# Mutating a minibinder against a Stenotrophomonas DUF1203 domain-containing protein

Target sequence: MASFLLSGIDPGPLQALFDLDAAGLAAHGAARRVADSERGFPCRVSLRDAAVGEELLLLPYWHQPAASPYRASGPVFIRRDAVPARLAIDEVPPYVARRLISLRAYDHDDCIVAAEVMDGTQVAGWLHAQLDDHSVAYVHLHNARYGCYFCRADRVD

Starting binder: GEEEVDDLVREMLAYFAYRLPLGADPDEMLERYKKLSPESQRAVLEVYRKYFEENPEAYEEFLKKR

A model of the two together, with the target as the first chain:
């Protein structure tokens, strides 16, 4: 059975956007938020829920930028000063485990070839099975309820 | 000129929209930028300038792809 690694997005220059005022953020399609609940503000960089009181940006993100019918963007949160998630091989963090997850397996042409919805505590088995099939290139995990992109799984040899 | 500055700003907005995979159209971003106060415009350009200073490889990529 193939192993997997979950990863968040690379923050790149996104952290610098925190220095902008509301109008400058809006020019980038972004907005500042402060977390006001324990689970409402999942950061896609660190793959952790922001603590109440922490600052985030809400911004549009091309989570599937491919030239295919599955090209898609949607809102993501990133937390100020977030460090990219450093997960172990086959690790499923609480960020995923505590939610209902929509899984989308993509082939090497960036088209969906398999999909499921399941409790986040069950995703590891599905990921192992799908990534054992070498026609599957990677898997995206979304929040099943809200539809937002969460993270990506890649095969690890 | 003013047209040359607008072209440079558009190119920078397009580069950052692409580099950040922002789900925003660079032409729409330019229109929003033009409506900002001069102070807000300077803040946006300062963020880009600081990013390029801290990431010279990104600046070289931007110049080559113009």
């Amino acid at each position: 059975m193939a192993s997997f690694l979950l990863s968040g997005i690379d923050p790149g220059p996104l952290q610098a956007l925190f220095d902008l005022d509301a109008a400058g953020l809006a020019a980038h399609g972004a907005a500042r938020r402060v977390a006001d609940s324990e689970r409402g503000f999942p950061c896609r960089v660190s793959l952790r829920d922001a603590a109440v009181g922490e600052e985030l940006l809400l911004l549009p993100y091309w989570h599937q930028p491919a030239a295919s019918p599955y090209r898609a963007s949607g809102p993501v949160f990133i937390r100020r000063d977030a460090v990219p998630a450093r997960l172990a091989i086959d690790e499923v963090p609480p960020y995923v485990a505590r939610r209902l997850i929509s899984l989308r397996a993509y082939d090497h042409d960036d088209c969906i070839v398999a999909a499921e919805v399941m409790d986040g505590t069950q995703v590891a088995g599905w990921l192992h099975a799908q990534l054992d099939d070498h026609s599957v290139a990677y898997v995206h995990l979304h929040n099943a309820r809200y539809g937002c992109y969460f993270c990506r799984a890649d095969r690890v040899d | 000129g003013e047209e040359e500055v607008d072209d440079l700003v558009r190119e920078m907005l397009a580069y950052f929209a692409y580099r950040l995979p922002l789900g925003a159209d660079p032409d729409e971003m330019l229109e929003r930028y033009k409506k900002l106060s001069p102070e807000s415009q300077r803040a946006v350009l300062e963020v880009y300038r600081k990013y390029f200073e801290e990431n010279p490889e990104a600046y070289e990529e931007f110049l080559k792809k113009r």

All structures and binding effects here are computed rather than measured.

## G23L, R32K, Y33A, Y51M

Problem: Tighter or looser predicted binding after these mutations to the starting binder, our first baseline?

Solution: Much looser. In the baseline, loop residue Gly23 hydrogen-bonds to target Pro60, Arg32 and marginally Tyr33 meet target Ala27, and Tyr51 rests on target Pro13. The mutant cannot be placed reliably, and no single mutation can be blamed.

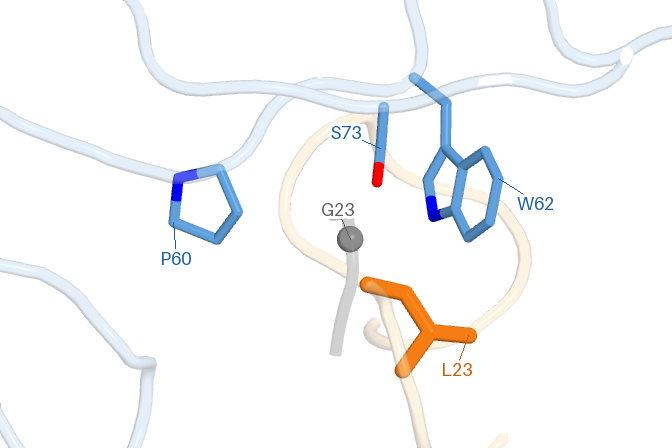
G23L near target Pro60, Trp62 and Ser73, with the old residue gray, the new orange and the target's blue. Only one of the repeated predictions is pictured each time, with dashes for its possible hydrogen bonds; the description keeps to bonds found in a majority of the models.

## Y48N

Problem: Does Y48N make the binder less effective in the predictions?

Solution: Yes, far less. Tyr48 in helix 3 hydrogen-bonds to target His28, and the mutant finds no convincing binding position. Asparagine is polar but probably too short to substitute.

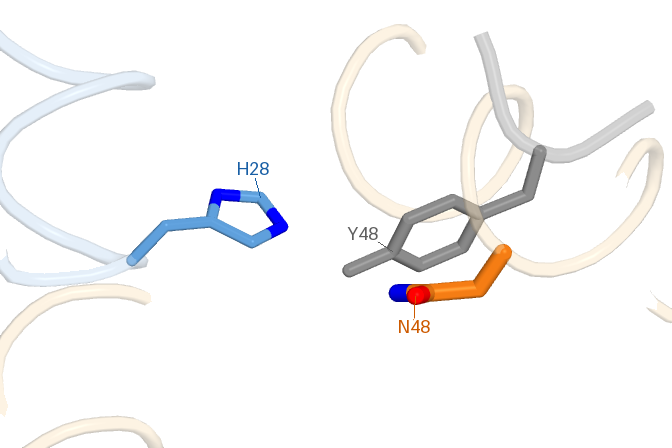
Y48N beside target His28.

## R32Y

Problem: Which is predicted to bind more tightly, R32Y or the baseline?

Solution: The baseline. Either helix 2 side chain lies against target Ala27, but tyrosine loses arginine's hydrogen bond to the target's Ala26 backbone, a plausible cost.

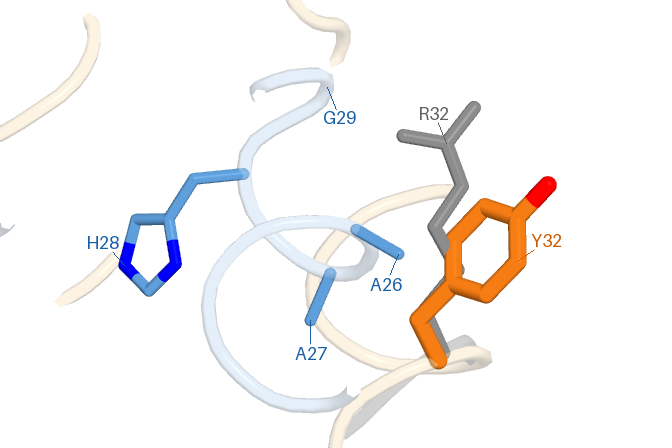
R32Y with target Ala26, Ala27 and His28.

## L13E, Y51L

Problem: How does this mutant compare with the baseline in predicted affinity?

Solution: It falls far short, with no dependable pose. Leu13 in helix 1 has no lasting target contact, so a charge there may disturb the binder's own packing. Y51L also removes a ring from target Pro13, and the effects cannot be separated.

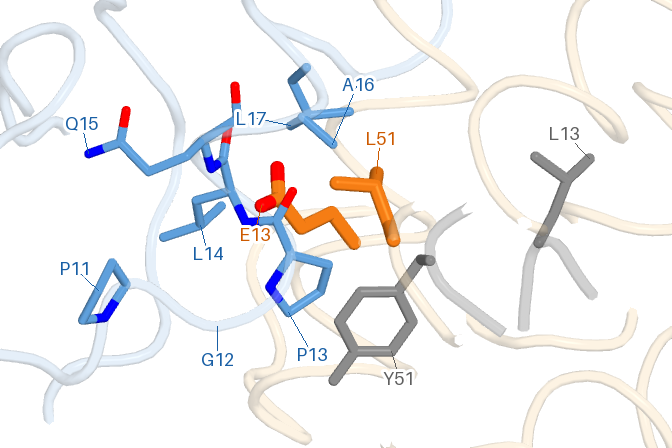
Y51L and L13E, overlaid on the earlier pose, near target Pro13 and Ala16.

## A43G

Problem: Does A43G strengthen predicted binding?

Solution: Yes, and it joins the baseline. This helix 3 position only grazes target Leu20 either way. Binder Leu36 gains contact with target Ala27, and binder Val47 with target Asp19, so removing the methyl may let neighbors settle closer.

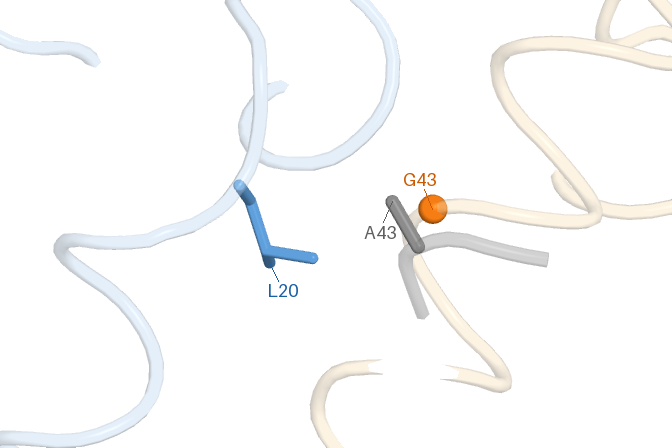
A43G beside target Leu20.

## L22Q, Y33A

Problem: True or false: these mutations change predicted binding very little.

Solution: False; it deteriorates sharply, leaving the pose uncertain. Loop residue Leu22 nestles against target His28 and Leu59, a patch that may suit polar glutamine poorly. Tyr33 hardly reaches the target but could support helix 2.

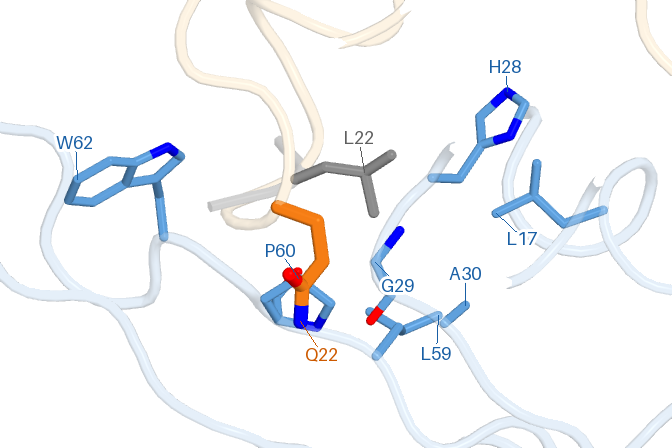
L22Q, overlaid on the earlier pose, near target His28, Leu59 and Trp62.

## V44R

Problem: Tighter or looser modelled binding after V44R?

Solution: Looser. Val44 in helix 3 fits against target Leu20 and His28, which arginine merely brushes. The binder shifts and loses Pro21's backbone bond to target Trp62, suggesting that a long, charged side chain fits badly here.

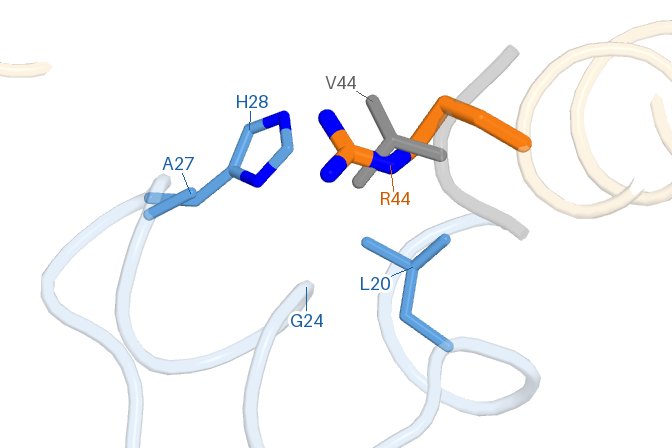
V44R among target Leu20, Gly24, Ala27 and His28.

## L20I

Problem: Is L20I expected to make the binder less effective?

Solution: No, more effective, and it is kept. Both helix 1 residues touch target Pro13, Leu14 and Leu17. Isoleucine's different branching may adjust nearby packing: binder Arg19 now reaches target Pro13 and binder Tyr51 reaches target Ala16, though binder Leu36 leaves target Ala27.

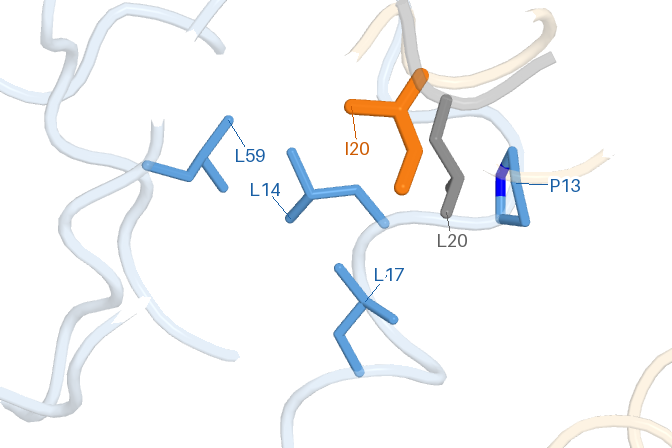
L20I with target Pro13, Leu14 and Leu17.

## L22Q, A24P, G43T, Y48S

Problem: Which has the tighter computed binding, this mutant or the baseline?

Solution: The baseline, by far. The mutant, which cannot be positioned reliably, replaces two partners of target His28, Leu22 and Tyr48. Proline may also constrain the loop, and threonine may crowd helix 3.

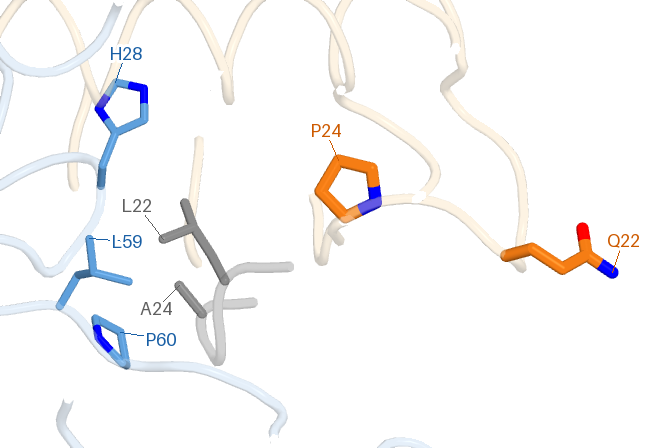
L22Q and A24P, overlaid on the earlier pose, near target His28, Leu59 and Pro60.

## I20L, P21V, R32Y, V44I

Problem: How does this mutant's expected affinity compare with the baseline's?

Solution: It falls far below. The binder slides, moving its residue 20 from target Pro13, Leu14 and Leu17 to His28, Leu59 and Pro60. Val21 loses proline's hold on target Tyr61 and Trp62, while Ile44 leaves target His28 and Tyr32 stays on target Ala27. Which mutation drives the move is unclear.

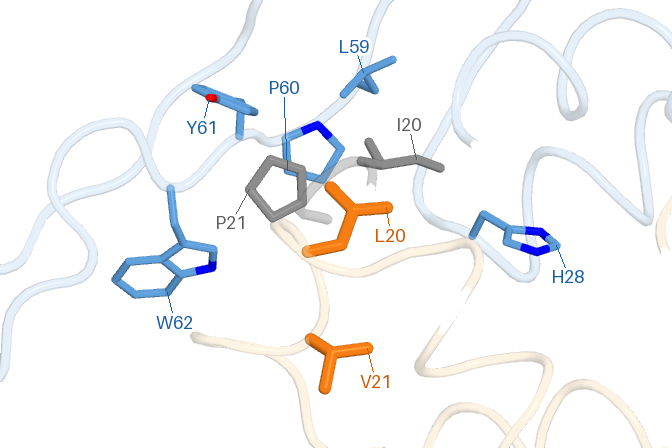
I20L and P21V near target Pro60 and Trp62, with the old binder overlaid on the new pose.

## I20L, P21R, Y48L, Y51H

Problem: Do these mutations strengthen modelled binding?

Solution: No, it weakens. Binder position 20 keeps its partners, and Arg21 adds hydrogen bonds to the backbone of target Trp62 and His63. However, replacing the helix 3 tyrosines loses their contacts with target His28, Pro13 and Ala16, which may outweigh those gains.

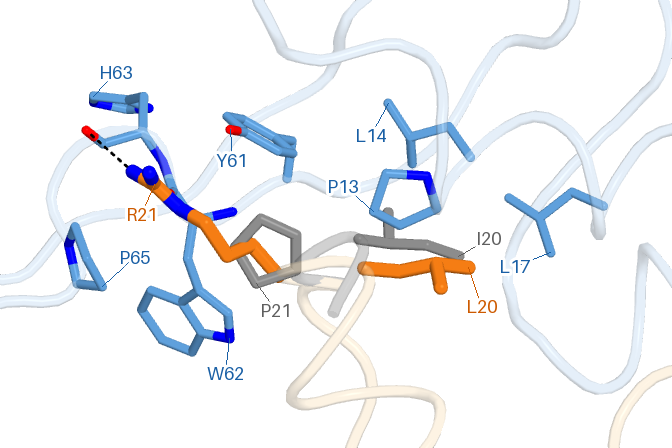
P21R and I20L with target Leu14, Trp62 and His63.

## L22W

Problem: True or false: L22W changes predicted binding very little.

Solution: True, and the baseline stays. Tryptophan trades target His28 and Leu59 for Gly29 and Pro60 as the binder repositions. New contacts, including binder Arg19's hydrogen bond to target Tyr61, apparently offset the losses.

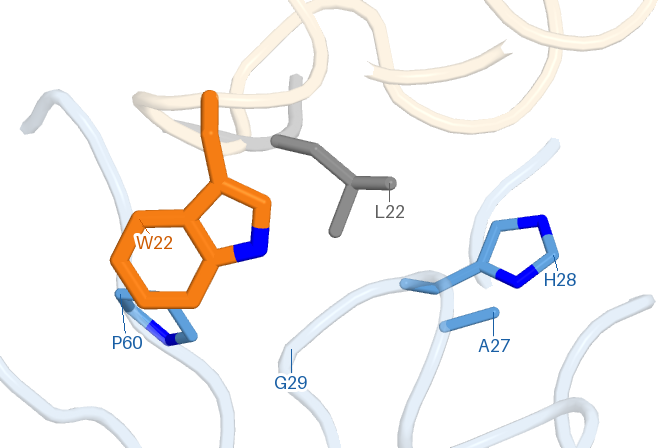
L22W near target Gly29 and Pro60, with the old binder overlaid on the new pose.

## L13M, R19Y, P21D, V47I

Problem: Tighter or looser computed binding after these mutations?

Solution: Much looser. Met13 and Tyr19 add packing, and Ile47 keeps valine's partners, so the trouble may lie in the loop. Binder Asp21 still hydrogen-bonds to target Trp62, but no longer backbone to backbone, and binder Leu22 leaves target His28 and Leu59.

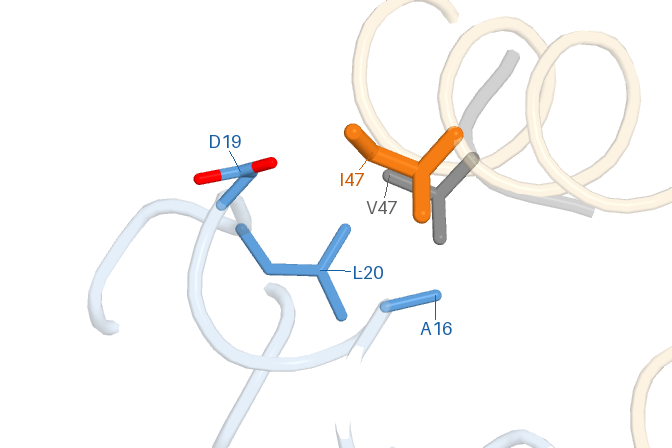
V47I with target Ala16, Asp19 and Leu20.

## R19K, L22Q

Problem: Is this pair predicted to make the binder less effective?

Solution: Yes, much less. The pose changes: residue 19 in helix 1 moves from target Pro13 to Tyr61, and Gln22 abandons target His28 and Leu59 for a backbone bond to Arg71. Every mutant containing L22Q has fared badly, although none tests it alone.

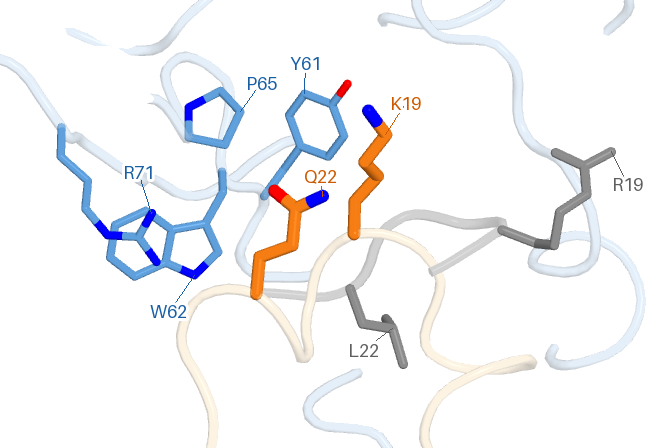
L22Q and R19K near target Tyr61 and Arg71, with the old binder overlaid on the new pose.

## L22I, G23A

Problem: Which is expected to bind more tightly, this mutant or the baseline?

Solution: The mutant, which becomes the baseline. Ile22 exchanges target Leu59 for Pro60, and Ala23 adds packing against target Pro60, Tyr61 and Trp62. Both keep their backbone hydrogen bonds, so together they probably fit the loop more snugly to the target's strand.

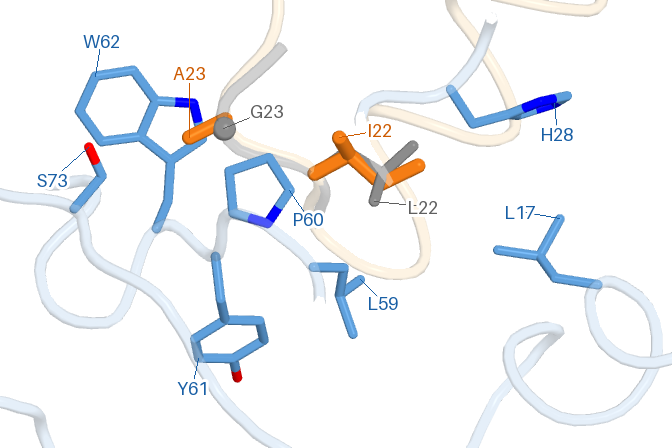
L22I and G23A along target Pro60, Tyr61 and Trp62.

## L13F, I20A, P21G, V47L

Problem: How does this mutant compare with the baseline in modelled affinity?

Solution: It outperforms the baseline and replaces it. Phe13 stays on target His28, and Gly21 sheds proline's packing but retains the backbone bond to target Trp62. The smaller Ala20 releases target Leu17, which binder Leu47 and Phe16 now reach, while binder Ile22 moves to target Leu14. The gain may reflect this collective hydrophobic repacking.

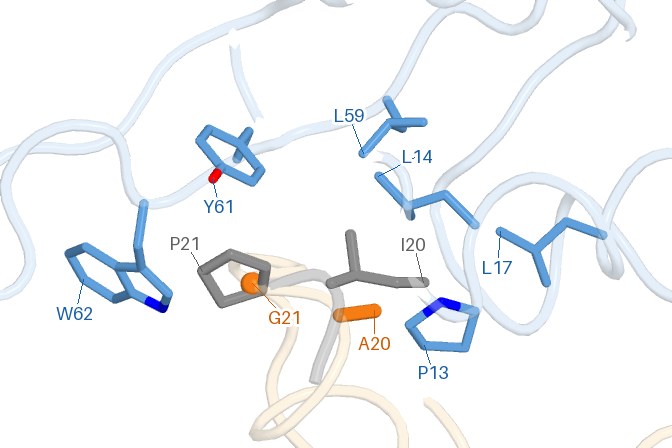
I20A and P21G with target Pro13, Leu14 and Trp62.

## A24F

Problem: Does A24F strengthen computed binding?

Solution: No, it stays about the same, and Ala24 remains. Alanine in this loop skims target His28, whereas phenylalanine covers His28, Gly29 and Pro60. Binder Tyr48 loses its packing against that histidine, perhaps cancelling the benefit.

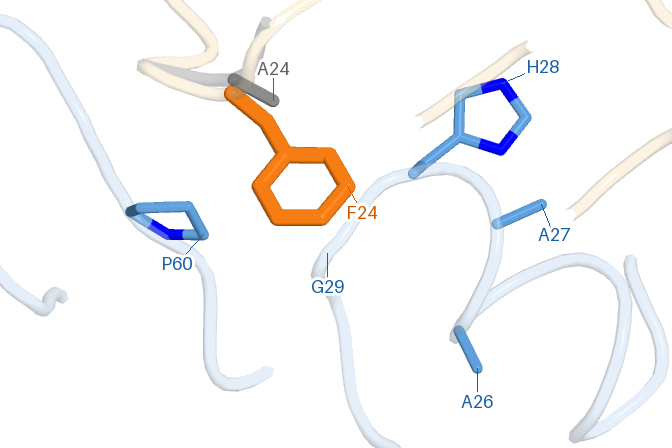
A24F with target His28, Gly29 and Pro60.

## F16Y, M29S

Problem: True or false: this pair changes expected binding very little.

Solution: False; it deteriorates. Tyr16 keeps phenylalanine's contacts and hydrogen-bonds to the target's Pro13 backbone. Ser29 in helix 2 bonds to the target's Ala27 backbone but gives up methionine's packing on target His28. The new polar bonds may not repay the cost of shedding water and losing that packing.

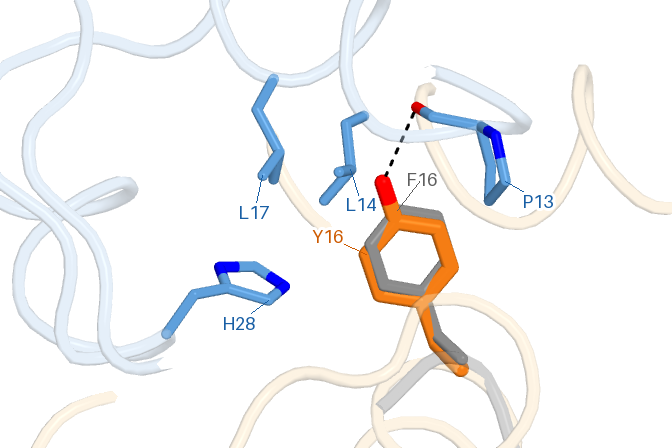
F16Y with target Pro13, Leu17 and His28.

## F16Q

Problem: Tighter or looser predicted binding after F16Q?

Solution: Far looser. Phe16 in helix 1 spans target Pro13, Leu17 and His28, whereas glutamine touches only Pro13. Binder Val44 also leaves target His28, suggesting that the ring holds a nonpolar cluster together.

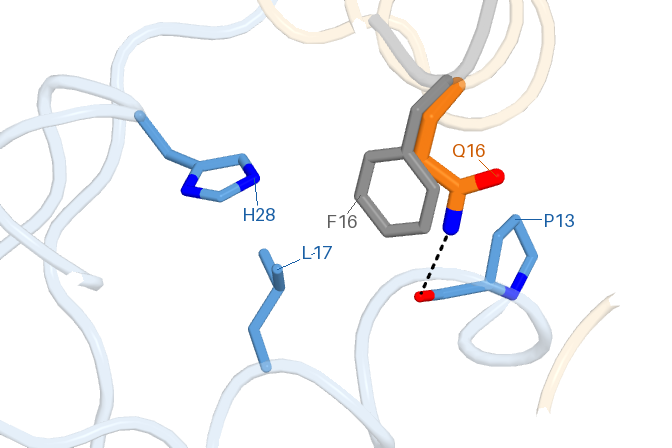
F16Q with target Pro13, Leu17 and His28.

## What this target wants

The best design carries L13F, I20A (following L20I), P21G, L22I, G23A, A43G and V47L. It is predicted to bind far better than the start, with a confidently modelled interface.

Final binder: GEEEVDDLVREMFAYFAYRAGIAADPDEMLERYKKLSPESQRGVLELYRKYFEENPEAYEEFLKKR

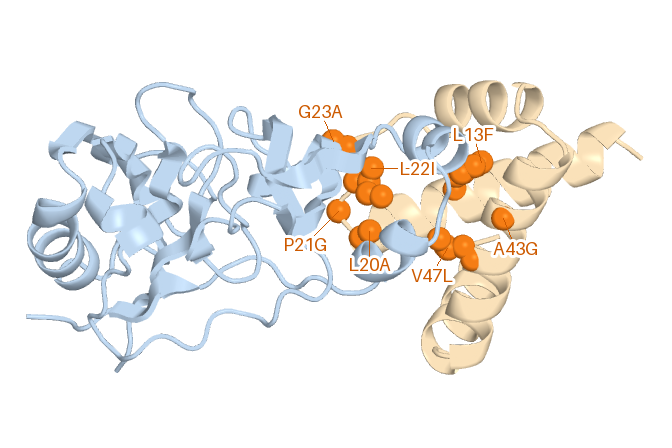
The final complex, with the target pale blue, the binder pale orange and mutated side chains as orange spheres.

The predictions favor nonpolar cover for target Pro13, Leu14, Ala16, Leu17 and Leu20, supplied by binder rings at 16 and 51 and aliphatic side chains at 20, 22 and 47. Around target His28, they favor hydrophobic binder residues at 13, 16, 29 and 44, plus Tyr48's hydrogen bond. Binder Arg32 is preferred over tyrosine beside target Ala26 and Ala27.

Along target Pro60 to Trp62, they favor a loop that pairs backbone to backbone, as the binder's small Gly21 and Ala23 do.

The clearest mutations to avoid are F16Q, Y48N and V44R, with L22Q suspect from combinations. Extra bulk at binder position 22 or 24 brings no predicted gain, and added hydrogen bonds need not make up for lost packing.